Diphthamide biosynthesis protein 3 is a small protein that helps build diphthamide, a modified histidine in elongation factor 2. The site targeted here combined an acidic stretch near the start of the mammalian sequence with a neighboring patch of aromatic and nonpolar side chains. The binder was an antibody Fv.

Target sequence: MVVFHDEVEIEDFQYDEDSETYFHPCLCGDNFSITKEDLENGEDVATCPSCSLIIKVIYDKDQFMCGETVPPPSINKELVQR

Starting heavy and light chains: VH: QVQLQESGPGLVKPSETLSLTCTVSGGSISSAAYYWGWIRQPPGKGLEWIGSISFSGSTYYNPSLKSRVTISVDTSKNQFSLKMNSMTAADTAVYYCARILMLEAGFFGGGPRRKIAYWGQGTLVTVSS VL: QSALTQPPSVSGAPGQRVAISCTGSSANIGDDNEVHWYQQLPRTAPKLLIYGNDKRKSGVPDRFSGSQSGTSASLVITGLQPEDEADYFCQSFDDSLDALVFGTGTKVTVL

Here is the predicted structure of the unmutated complex.
Amino acid sequence: MVVFHDEVEIEDFQYDEDSETYFHPCLCGDNFSITKEDLENGEDVATCPSCSLIIKVIYDKDQFMCGETVPPPSINKELVQR
Amino acid sequence: QVQLQESGPGLVKPSETLSLTCTVSGGSISSAAYYWGWIRQPPGKGLEWIGSISFSGSTYYNPSLKSRVTISVDTSKNQFSLKMNSMTAADTAVYYCARILMLEAGFFGGGPRRKIAYWGQGTLVTVSS
Amino acid sequence: QSALTQPPSVSGAPGQRVAISCTGSSANIGDDNEVHWYQQLPRTAPKLLIYGNDKRKSGVPDRFSGSQSGTSASLVITGLQPEDEADYFCQSFDDSLDALVFGTGTKVTVL
Repeated sequence: MVVFHDEVEIEDFQYDEDSETYFHPCLCGDNFSITKEDLENGEDVATCPSCSLIIKVIYDKDQFMCGETVPPPSINKELVQR
Repeated sequence: QVQLQESGPGLVKPSETLSLTCTVSGGSISSAAYYWGWIRQPPGKGLEWIGSISFSGSTYYNPSLKSRVTISVDTSKNQFSLKMNSMTAADTAVYYCARILMLEAGFFGGGPRRKIAYWGQGTLVTVSS
Repeated sequence: QSALTQPPSVSGAPGQRVAISCTGSSANIGDDNEVHWYQQLPRTAPKLLIYGNDKRKSGVPDRFSGSQSGTSASLVITGLQPEDEADYFCQSFDDSLDALVFGTGTKVTVL
């Protein structure tokens, strides 16, 4: 049985454009994290690498899973390849 | 799913103390990002923040109510509580508990501070003899 | 007195645009003091609509939008629908009071 420490809406994460990763603070002083790619693949679990706590990420999967949906205004890998 | 539920008496006599408890389910009250708050609304009127508490016990009170309010937390029960002394008819209101985002500027910059996405359903407290 | 002032009521016909102002001061609107907006249907808890001045909560239709300029904020509802009839409250943090503050509330009526 999976027991989540908390449920956190994606709007309560801070996005880092360089790593393309969403972060939310953990009690241990590290962060829960989930990547943009994980969200695009339908993942909804963020983990804290230091204490192994997990939280459920609440988000609109259509925003991230639909190929026609443009992600939040962040630079994606295609700009690097031009 | 994280839910908050108020419990306590619906009727309080003038001059007595209101005591309410909020039970948090589906998530832990122990949080680095959220504070736990009480907000009230007199019938047909606006919302008033009463105060907030962190899981470690740090309290923040509305200055207009501070002299008669005590908020406490019991992490072992996943609950936090409100006590308000010297109740009067003006204190008749619906009382809500809430999870308040308190992310400060820092690690990745500031998030949207003090937003309240999760509310209890509310409990009416009437002050009457 | 409330630190944030809203008009007591606004109204519009279905499909029309309504705007709700939230007037504050330099102590509570602007810079680091962002405005959030809540919809409250009768006998229910407030529901977050807009946070951080202009960001829609997940699931909120795009006909709701928020903005902030100077010491004021605005909630705009376009394409007004009957289900939008509710009370609306703005909320921020007041640095001088060291307190969360709510607006006086606005009843939206759909004609």

All structures and binding outcomes described here were computed, and none came from an experiment. Residues are numbered sequentially along each chain, not by an antibody scheme.

In the starting model, heavy Arg99, heavy Lys115 and light Lys57 formed salt bridges with target Asp6, Asp12 and Glu9, respectively. Heavy-chain loops also covered target Phe23, His24, Pro25 and Leu27. Each candidate was made from the current lead, the best design so far, and compared with it.

## Candidate 1: heavy 32 and 34

Swapping heavy alanine 32 to phenylalanine and heavy tyrosine 34 to glutamate greatly loosened the predicted grip. Heavy Ala32 had rested against target Pro25 and Leu27, while heavy Tyr34 had touched target His24 and hydrogen-bonded to Asp12. The candidate could not be placed reliably. Crowding by the new ring or repulsion between acids may have been responsible.

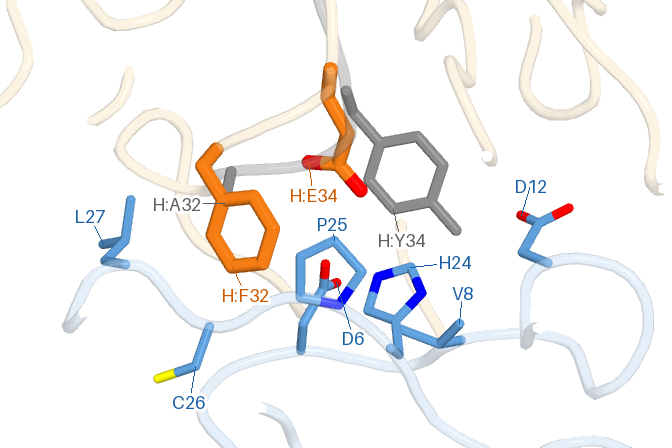
Heavy alanine 32 to phenylalanine and tyrosine 34 to glutamate are overlaid on the earlier pose, with old side chains gray, new ones orange, and target residues including Asp12, His24, Pro25 and Leu27 blue. Each close-up shows one of several predicted models, with close polar atoms joined by dashes; some don't hold up in repeat predictions, and the text doesn't count them.

## Candidate 2: heavy 34 and 55

Per the model, changing heavy tyrosine 34 to lysine and heavy phenylalanine 55 to methionine probably impaired recognition. The original rings had met target Asp12 and His24, and target Leu27, respectively. No dependable complex emerged, so offering a positive charge near Asp12 apparently did not compensate for losing both.

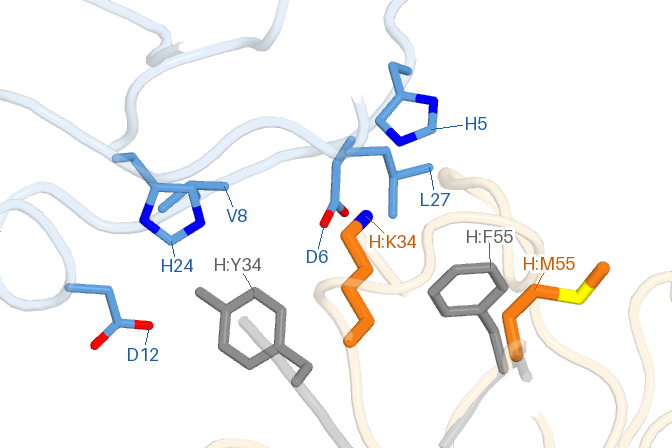
Heavy tyrosine 34 to lysine and phenylalanine 55 to methionine are overlaid on the earlier pose near target Asp12, His24 and Leu27.

## Candidate 3: heavy 111

Against the current lead, heavy glycine 111 to threonine likely tied on predicted binding. The glycine had only grazed target Gln14, and threonine made no lasting contact, suggesting little was at stake. The swap was not kept.

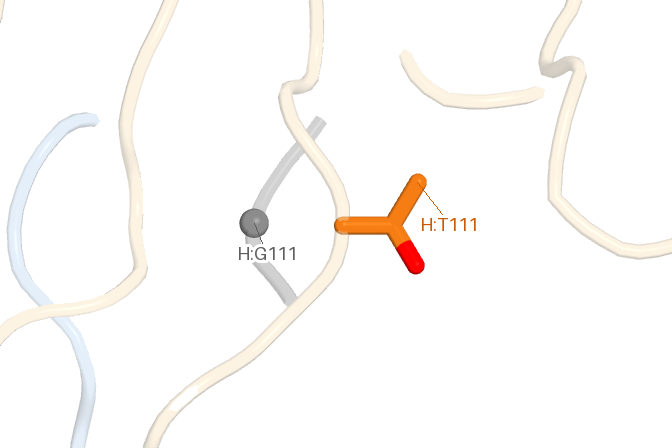
Heavy glycine 111 to threonine is shown in the new pose, with no target residue close enough to draw.

## Candidate 4: heavy 103

Heavy leucine 103 to lysine strongly disfavored modelled binding. Leucine had lain against target Pro25, and with lysine no trustworthy arrangement was found. The likely cost was stripping water from a charged group beside a nonpolar ring, even on a target rich in acids.

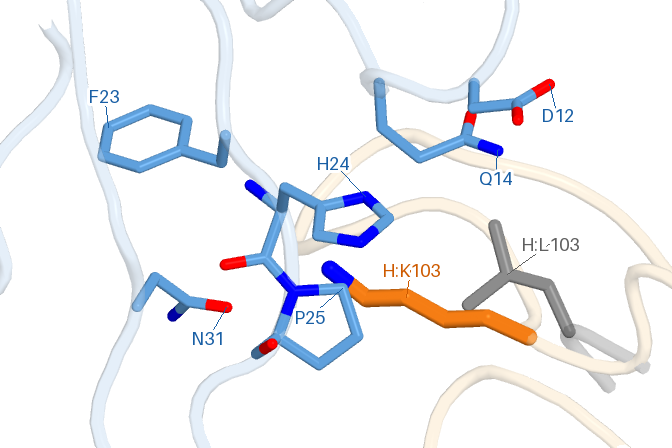
Heavy leucine 103 to lysine is overlaid on the earlier pose near target Phe23, His24 and Pro25.

## Candidate 5: light 98

Swapping light aspartate 98 to glutamate left predicted affinity about the same. Neither acid engaged the target consistently, so the extra length presumably had nothing to reach. The starting design remained the current lead.

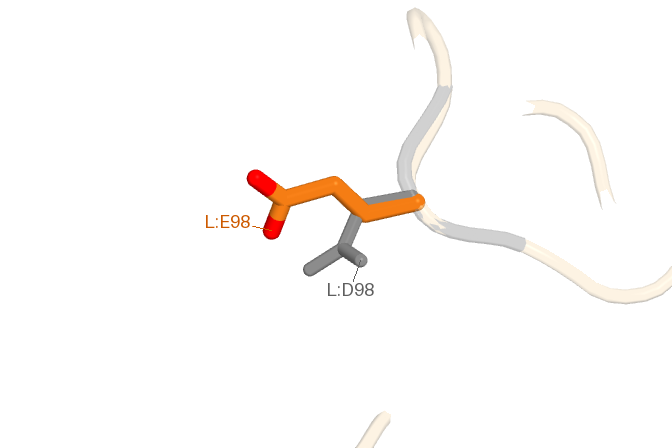
Light aspartate 98 to glutamate is shown in the new pose, with no target residue close enough to draw.

## Candidate 6: light 57

With light lysine 57 changed to arginine, computed binding paralleled the current lead. Both bases formed a salt bridge with target Glu9, suggesting that charge mattered more than shape. The binder shifted, gaining contacts such as a hydrogen bond from light Tyr51 to target Glu11 but losing one from heavy Arg99 to the target Glu7 backbone. The swap was set aside.

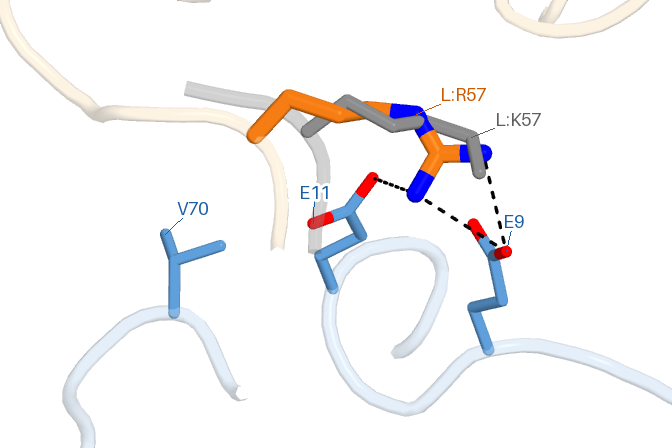
Light lysine 57 to arginine is shown with target Glu9, Glu11 and Val70.

## Candidate 7: heavy 101 and 115

Introducing heavy leucine 101 to lysine and heavy lysine 115 to tryptophan sharply weakened the predicted grip. Both original residues had met target Asp12, leucine through packing and lysine through a salt bridge. The candidate had no reliable placement. Moving the charge and adding bulk may have disrupted that arrangement, but neither swap was tested alone.

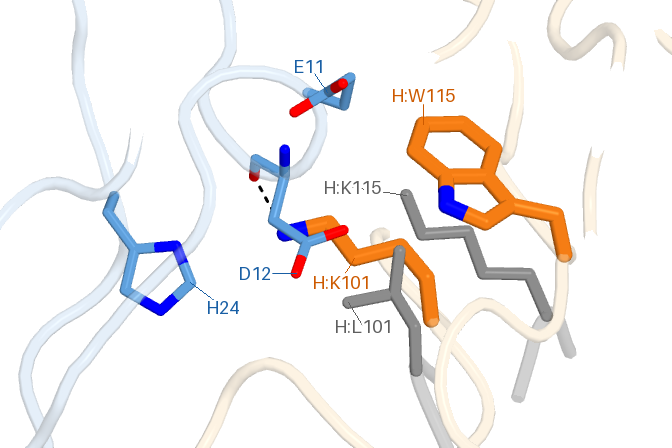
Heavy leucine 101 to lysine and lysine 115 to tryptophan are shown with target Glu11, Asp12 and His24.

## Candidate 8: heavy 28

According to the model, heavy serine 28 to asparagine probably enhanced recognition. Serine had touched target His5 but hydrogen-bonded to it only backbone to backbone. Asparagine bonded to both the side chain and backbone of His5, while its own backbone bonded to target Asp6. The longer amide plausibly reached partners that a short hydroxyl could not. Elsewhere, heavy Arg99 traded its bonds with target Asp6 and Glu7 for a salt bridge with Asp12. This candidate became the current lead.

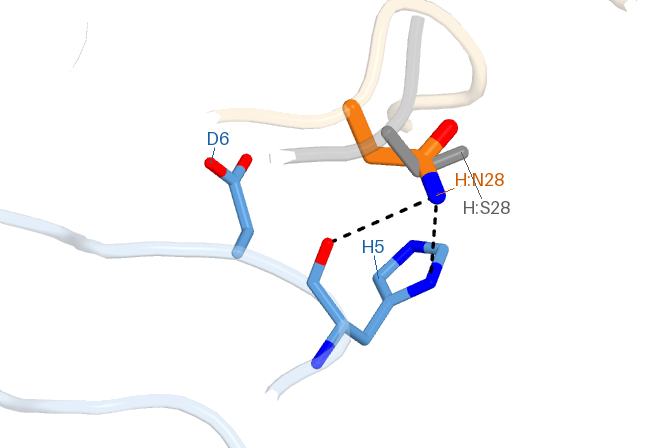
Heavy serine 28 to asparagine is shown with target His5 and Asp6.

## Candidate 9: heavy 115

Against the current lead, heavy lysine 115 to arginine likely won on predicted binding. Arginine preserved the salt bridge with target Asp12 and added a hydrogen bond to the target Glu11 backbone, probably because its broad guanidinium group can serve neighboring acceptors at once.

The binder also shifted. Heavy Arg99 returned to target Asp6 and Glu7, while hydrogen bonds from heavy Asn28 to the target His5 backbone and from heavy Tyr118 to target Glu9 disappeared. The swap was carried forward alongside heavy Asn28.

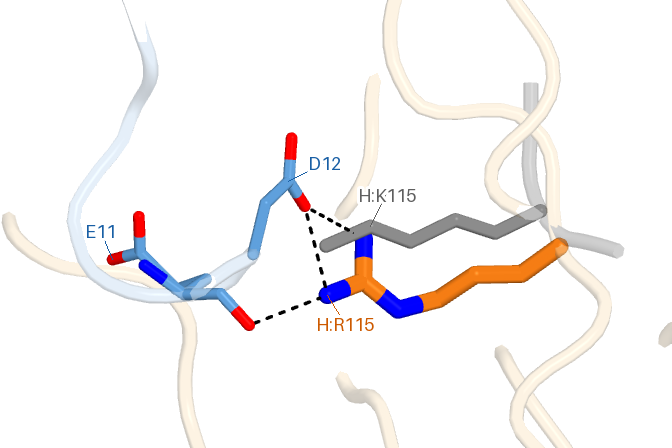
Heavy lysine 115 to arginine is shown with target Glu11 and Asp12.

## Candidate 10: heavy 34 and 115

Heavy tyrosine 34 to alanine, combined with heavy arginine 115 to lysine, strongly disfavored computed binding. Tyrosine had contacted target Val8, Asp12 and His24, and arginine had held target Glu11 and Asp12. No convincing complex remained. Candidate 8 had docked well and differed from this one only in retaining the tyrosine, which pointed to its removal as the main cause.

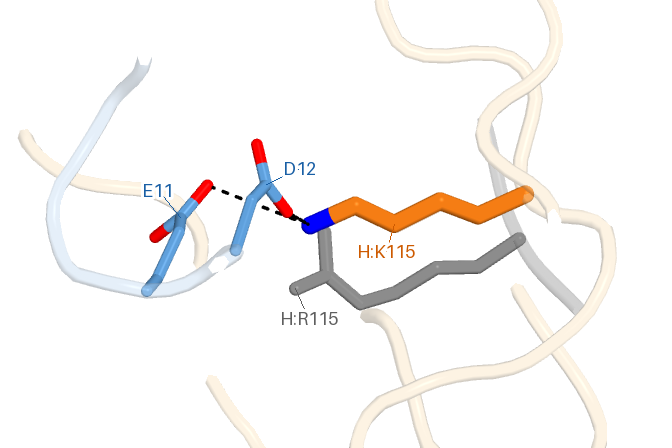
Heavy arginine 115 to lysine is shown with target Glu11 and Asp12.

## Candidate 11: heavy 115

Swapping heavy arginine 115 to leucine compromised predicted affinity. The bonds to target Glu11 and Asp12 vanished, leucine found no stable partner, and the binder moved. Together with the lysine result, this suggested that the position needed a positive charge, best supplied by arginine.

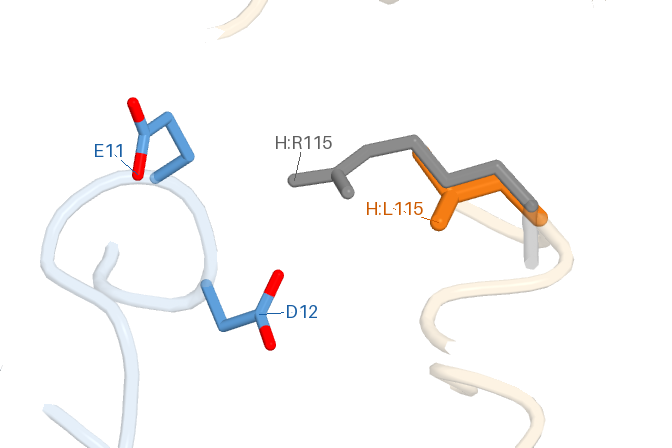
Heavy arginine 115 to leucine is shown with target Glu11 and Asp12.

## Candidate 12: heavy 55

With heavy phenylalanine 55 changed to tyrosine, modelled binding roughly matched the current lead. Either ring leaned on target Leu27, and the added hydroxyl appeared to contribute little. Phenylalanine was retained.

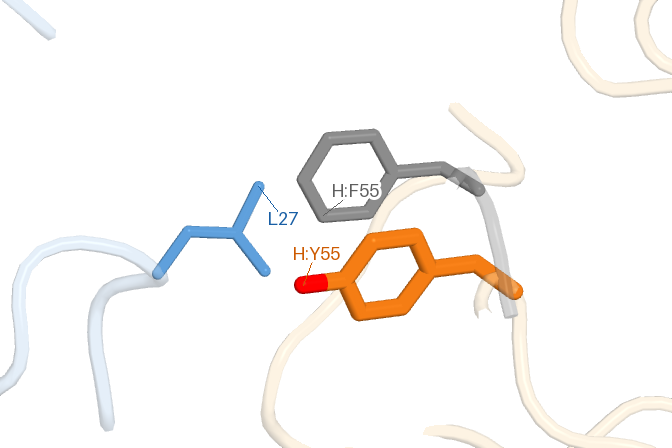
Heavy phenylalanine 55 to tyrosine is shown with target Leu27.

## Candidate 13: heavy 34 and light 58

Grafting heavy tyrosine 34 to tryptophan and light serine 58 to tryptophan onto the current lead greatly loosened its predicted grip. Tyrosine had fitted against target Val8, Asp12 and His24, while serine had hydrogen-bonded to target Glu11 and Asp60. The model could not settle on a complex. Either bulky indole may have been too large for its position.

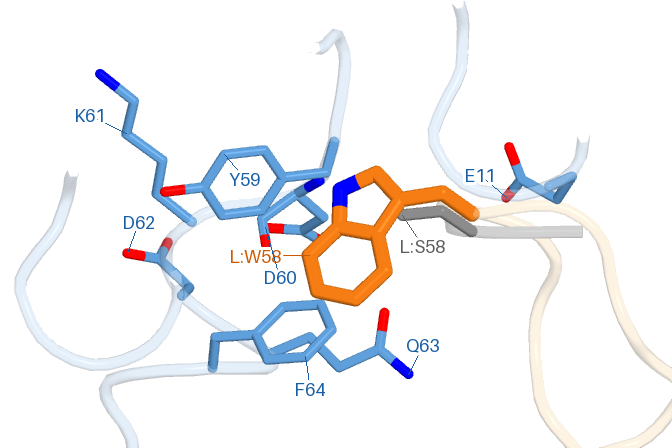
Light serine 58 to tryptophan is overlaid on the earlier pose near target Glu11, Asp60 and Gln63.

## Candidate 14: heavy 108

In the model, heavy phenylalanine 108 to glycine probably impaired recognition. Phenylalanine had covered target Gln14 and Phe23 and bonded to Gln14 through its backbone, whereas glycine held no persistent contact. Lost packing and a more flexible loop plausibly outweighed new contacts between heavy Tyr118 and target Glu9.

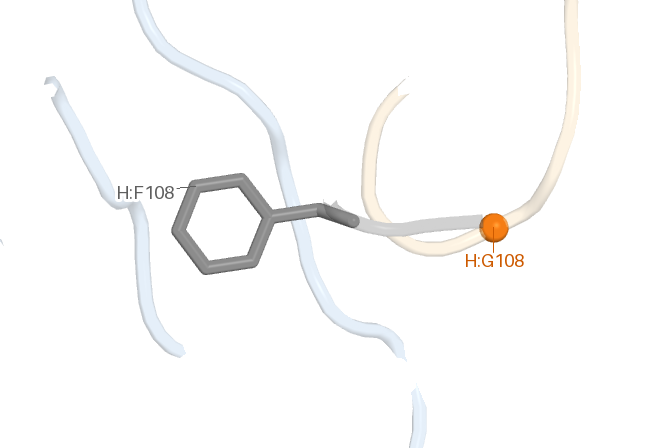
Heavy phenylalanine 108 to glycine is shown in the new pose, with no target residue close enough to draw.

## Candidate 15: light 58

Against the current lead, light serine 58 to tyrosine likely lost on predicted binding. Its backbone bond to target Glu11 survived, but serine's hydrogen bond to the target Asp60 backbone gave way to packing against Asp60 and Gln63. Heavy Phe107 also parted from target Asn31, although heavy Tyr118 reached Glu9. A small, well-placed hydroxyl seemed more useful here than added surface.

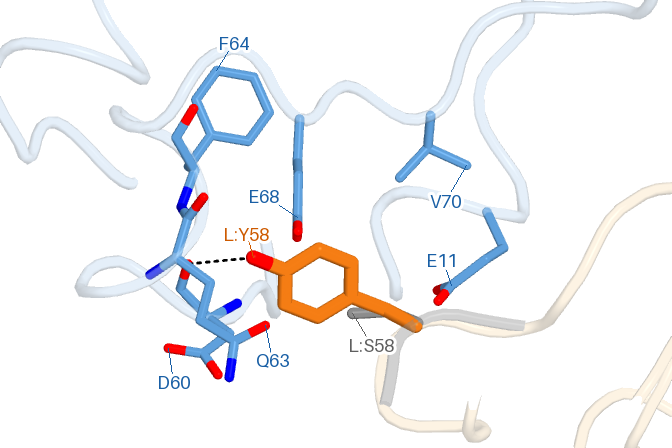
Light serine 58 to tyrosine is shown in the new pose near target Glu11, Asp60 and Gln63.

## Candidate 16: heavy 33

Heavy alanine 33 to threonine disfavored modelled binding. Alanine had sat against target His24 and Pro25. Threonine hydrogen-bonded to target Asp6 and His24 and touched Val8, but left Pro25. The binder shifted and gained further hydrogen bonds nearby, while heavy Asn28 lost its hold on target His5 and heavy Gln1 its bond to target Glu7. The new bonds apparently did not repay that displacement, and alanine stayed.

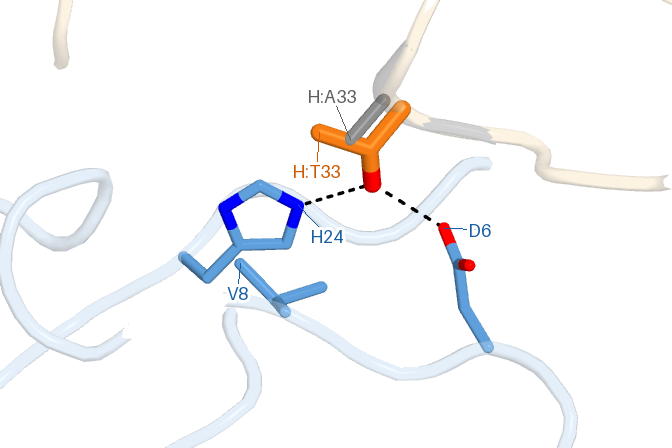
Heavy alanine 33 to threonine is shown in the new pose with target Asp6, Val8 and His24.

## Candidate 17: heavy 30 and 113

Swapping heavy serine 30 to leucine and heavy arginine 113 to lysine boosted predicted affinity. Their own contacts did not explain why: heavy position 30 kept its backbone bond to target His5, and heavy position 113 still only brushed target Gln14. Elsewhere, heavy Asn28 regained its bond to the target His5 backbone and settled against Asp6, and heavy Phe107 replaced heavy Phe108 against target Gln14. The benefit may have been indirect, and neither swap could be credited alone. Both were kept.

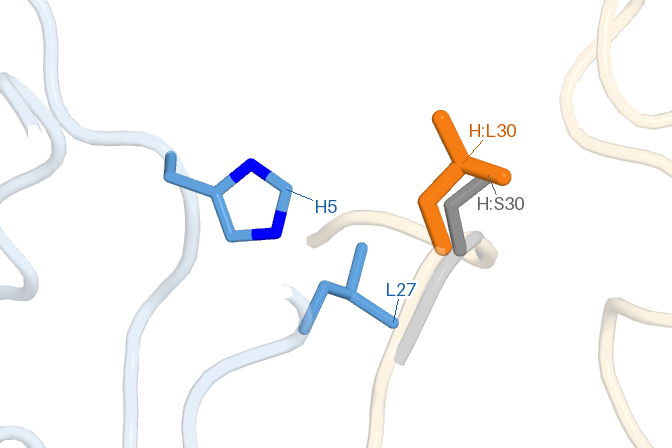
Heavy serine 30 to leucine is shown with target His5 and Leu27.

## What the predictions favored

Candidate 17 was the best design overall, with predicted binding far better than at the start. It carried heavy Asn28, Leu30, Lys113 and Arg115, and an unchanged light chain.

Final sequences: VH: QVQLQESGPGLVKPSETLSLTCTVSGGNILSAAYYWGWIRQPPGKGLEWIGSISFSGSTYYNPSLKSRVTISVDTSKNQFSLKMNSMTAADTAVYYCARILMLEAGFFGGGPKRRIAYWGQGTLVTVSS VL: QSALTQPPSVSGAPGQRVAISCTGSSANIGDDNEVHWYQQLPRTAPKLLIYGNDKRKSGVPDRFSGSQSGTSASLVITGLQPEDEADYFCQSFDDSLDALVFGTGTKVTVL

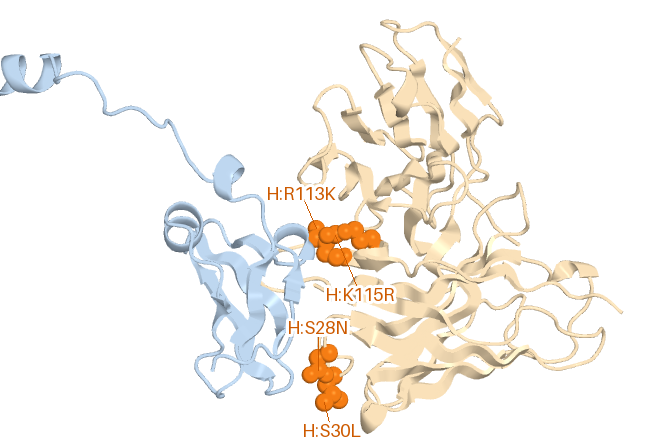
The final complex is shown with the target pale blue, the binder pale orange, and side chains differing from the start as orange spheres.

Along the target's acidic stretch, the predictions favored precisely placed bases: heavy Arg115 at target Asp12, heavy Arg99 at target Asp6, and either lysine or arginine at light 57 facing target Glu9. Around these, they favored an amide at heavy 28 for target His5 and Asp6, a small serine at light 58, and tyrosine at heavy 34, which combined ring packing with a hydrogen bond to target Asp12. Every candidate lacking that tyrosine fared worse, although each carried a second swap.

Over the target patch from Phe23 to Leu27, the preferred surface was largely nonpolar: alanine at heavy 33, leucine at heavy 103, phenylalanine at heavy 108, and phenylalanine or tyrosine at heavy 55. Heavy Ala32 and Phe107 also lined this patch, though neither was tested alone. The predictions argued against putting a charge beside target Pro25, removing the base at heavy 115 or the ring at heavy 108, and enlarging the small residues at heavy 33 and light 58, even when the larger side chain made new contacts.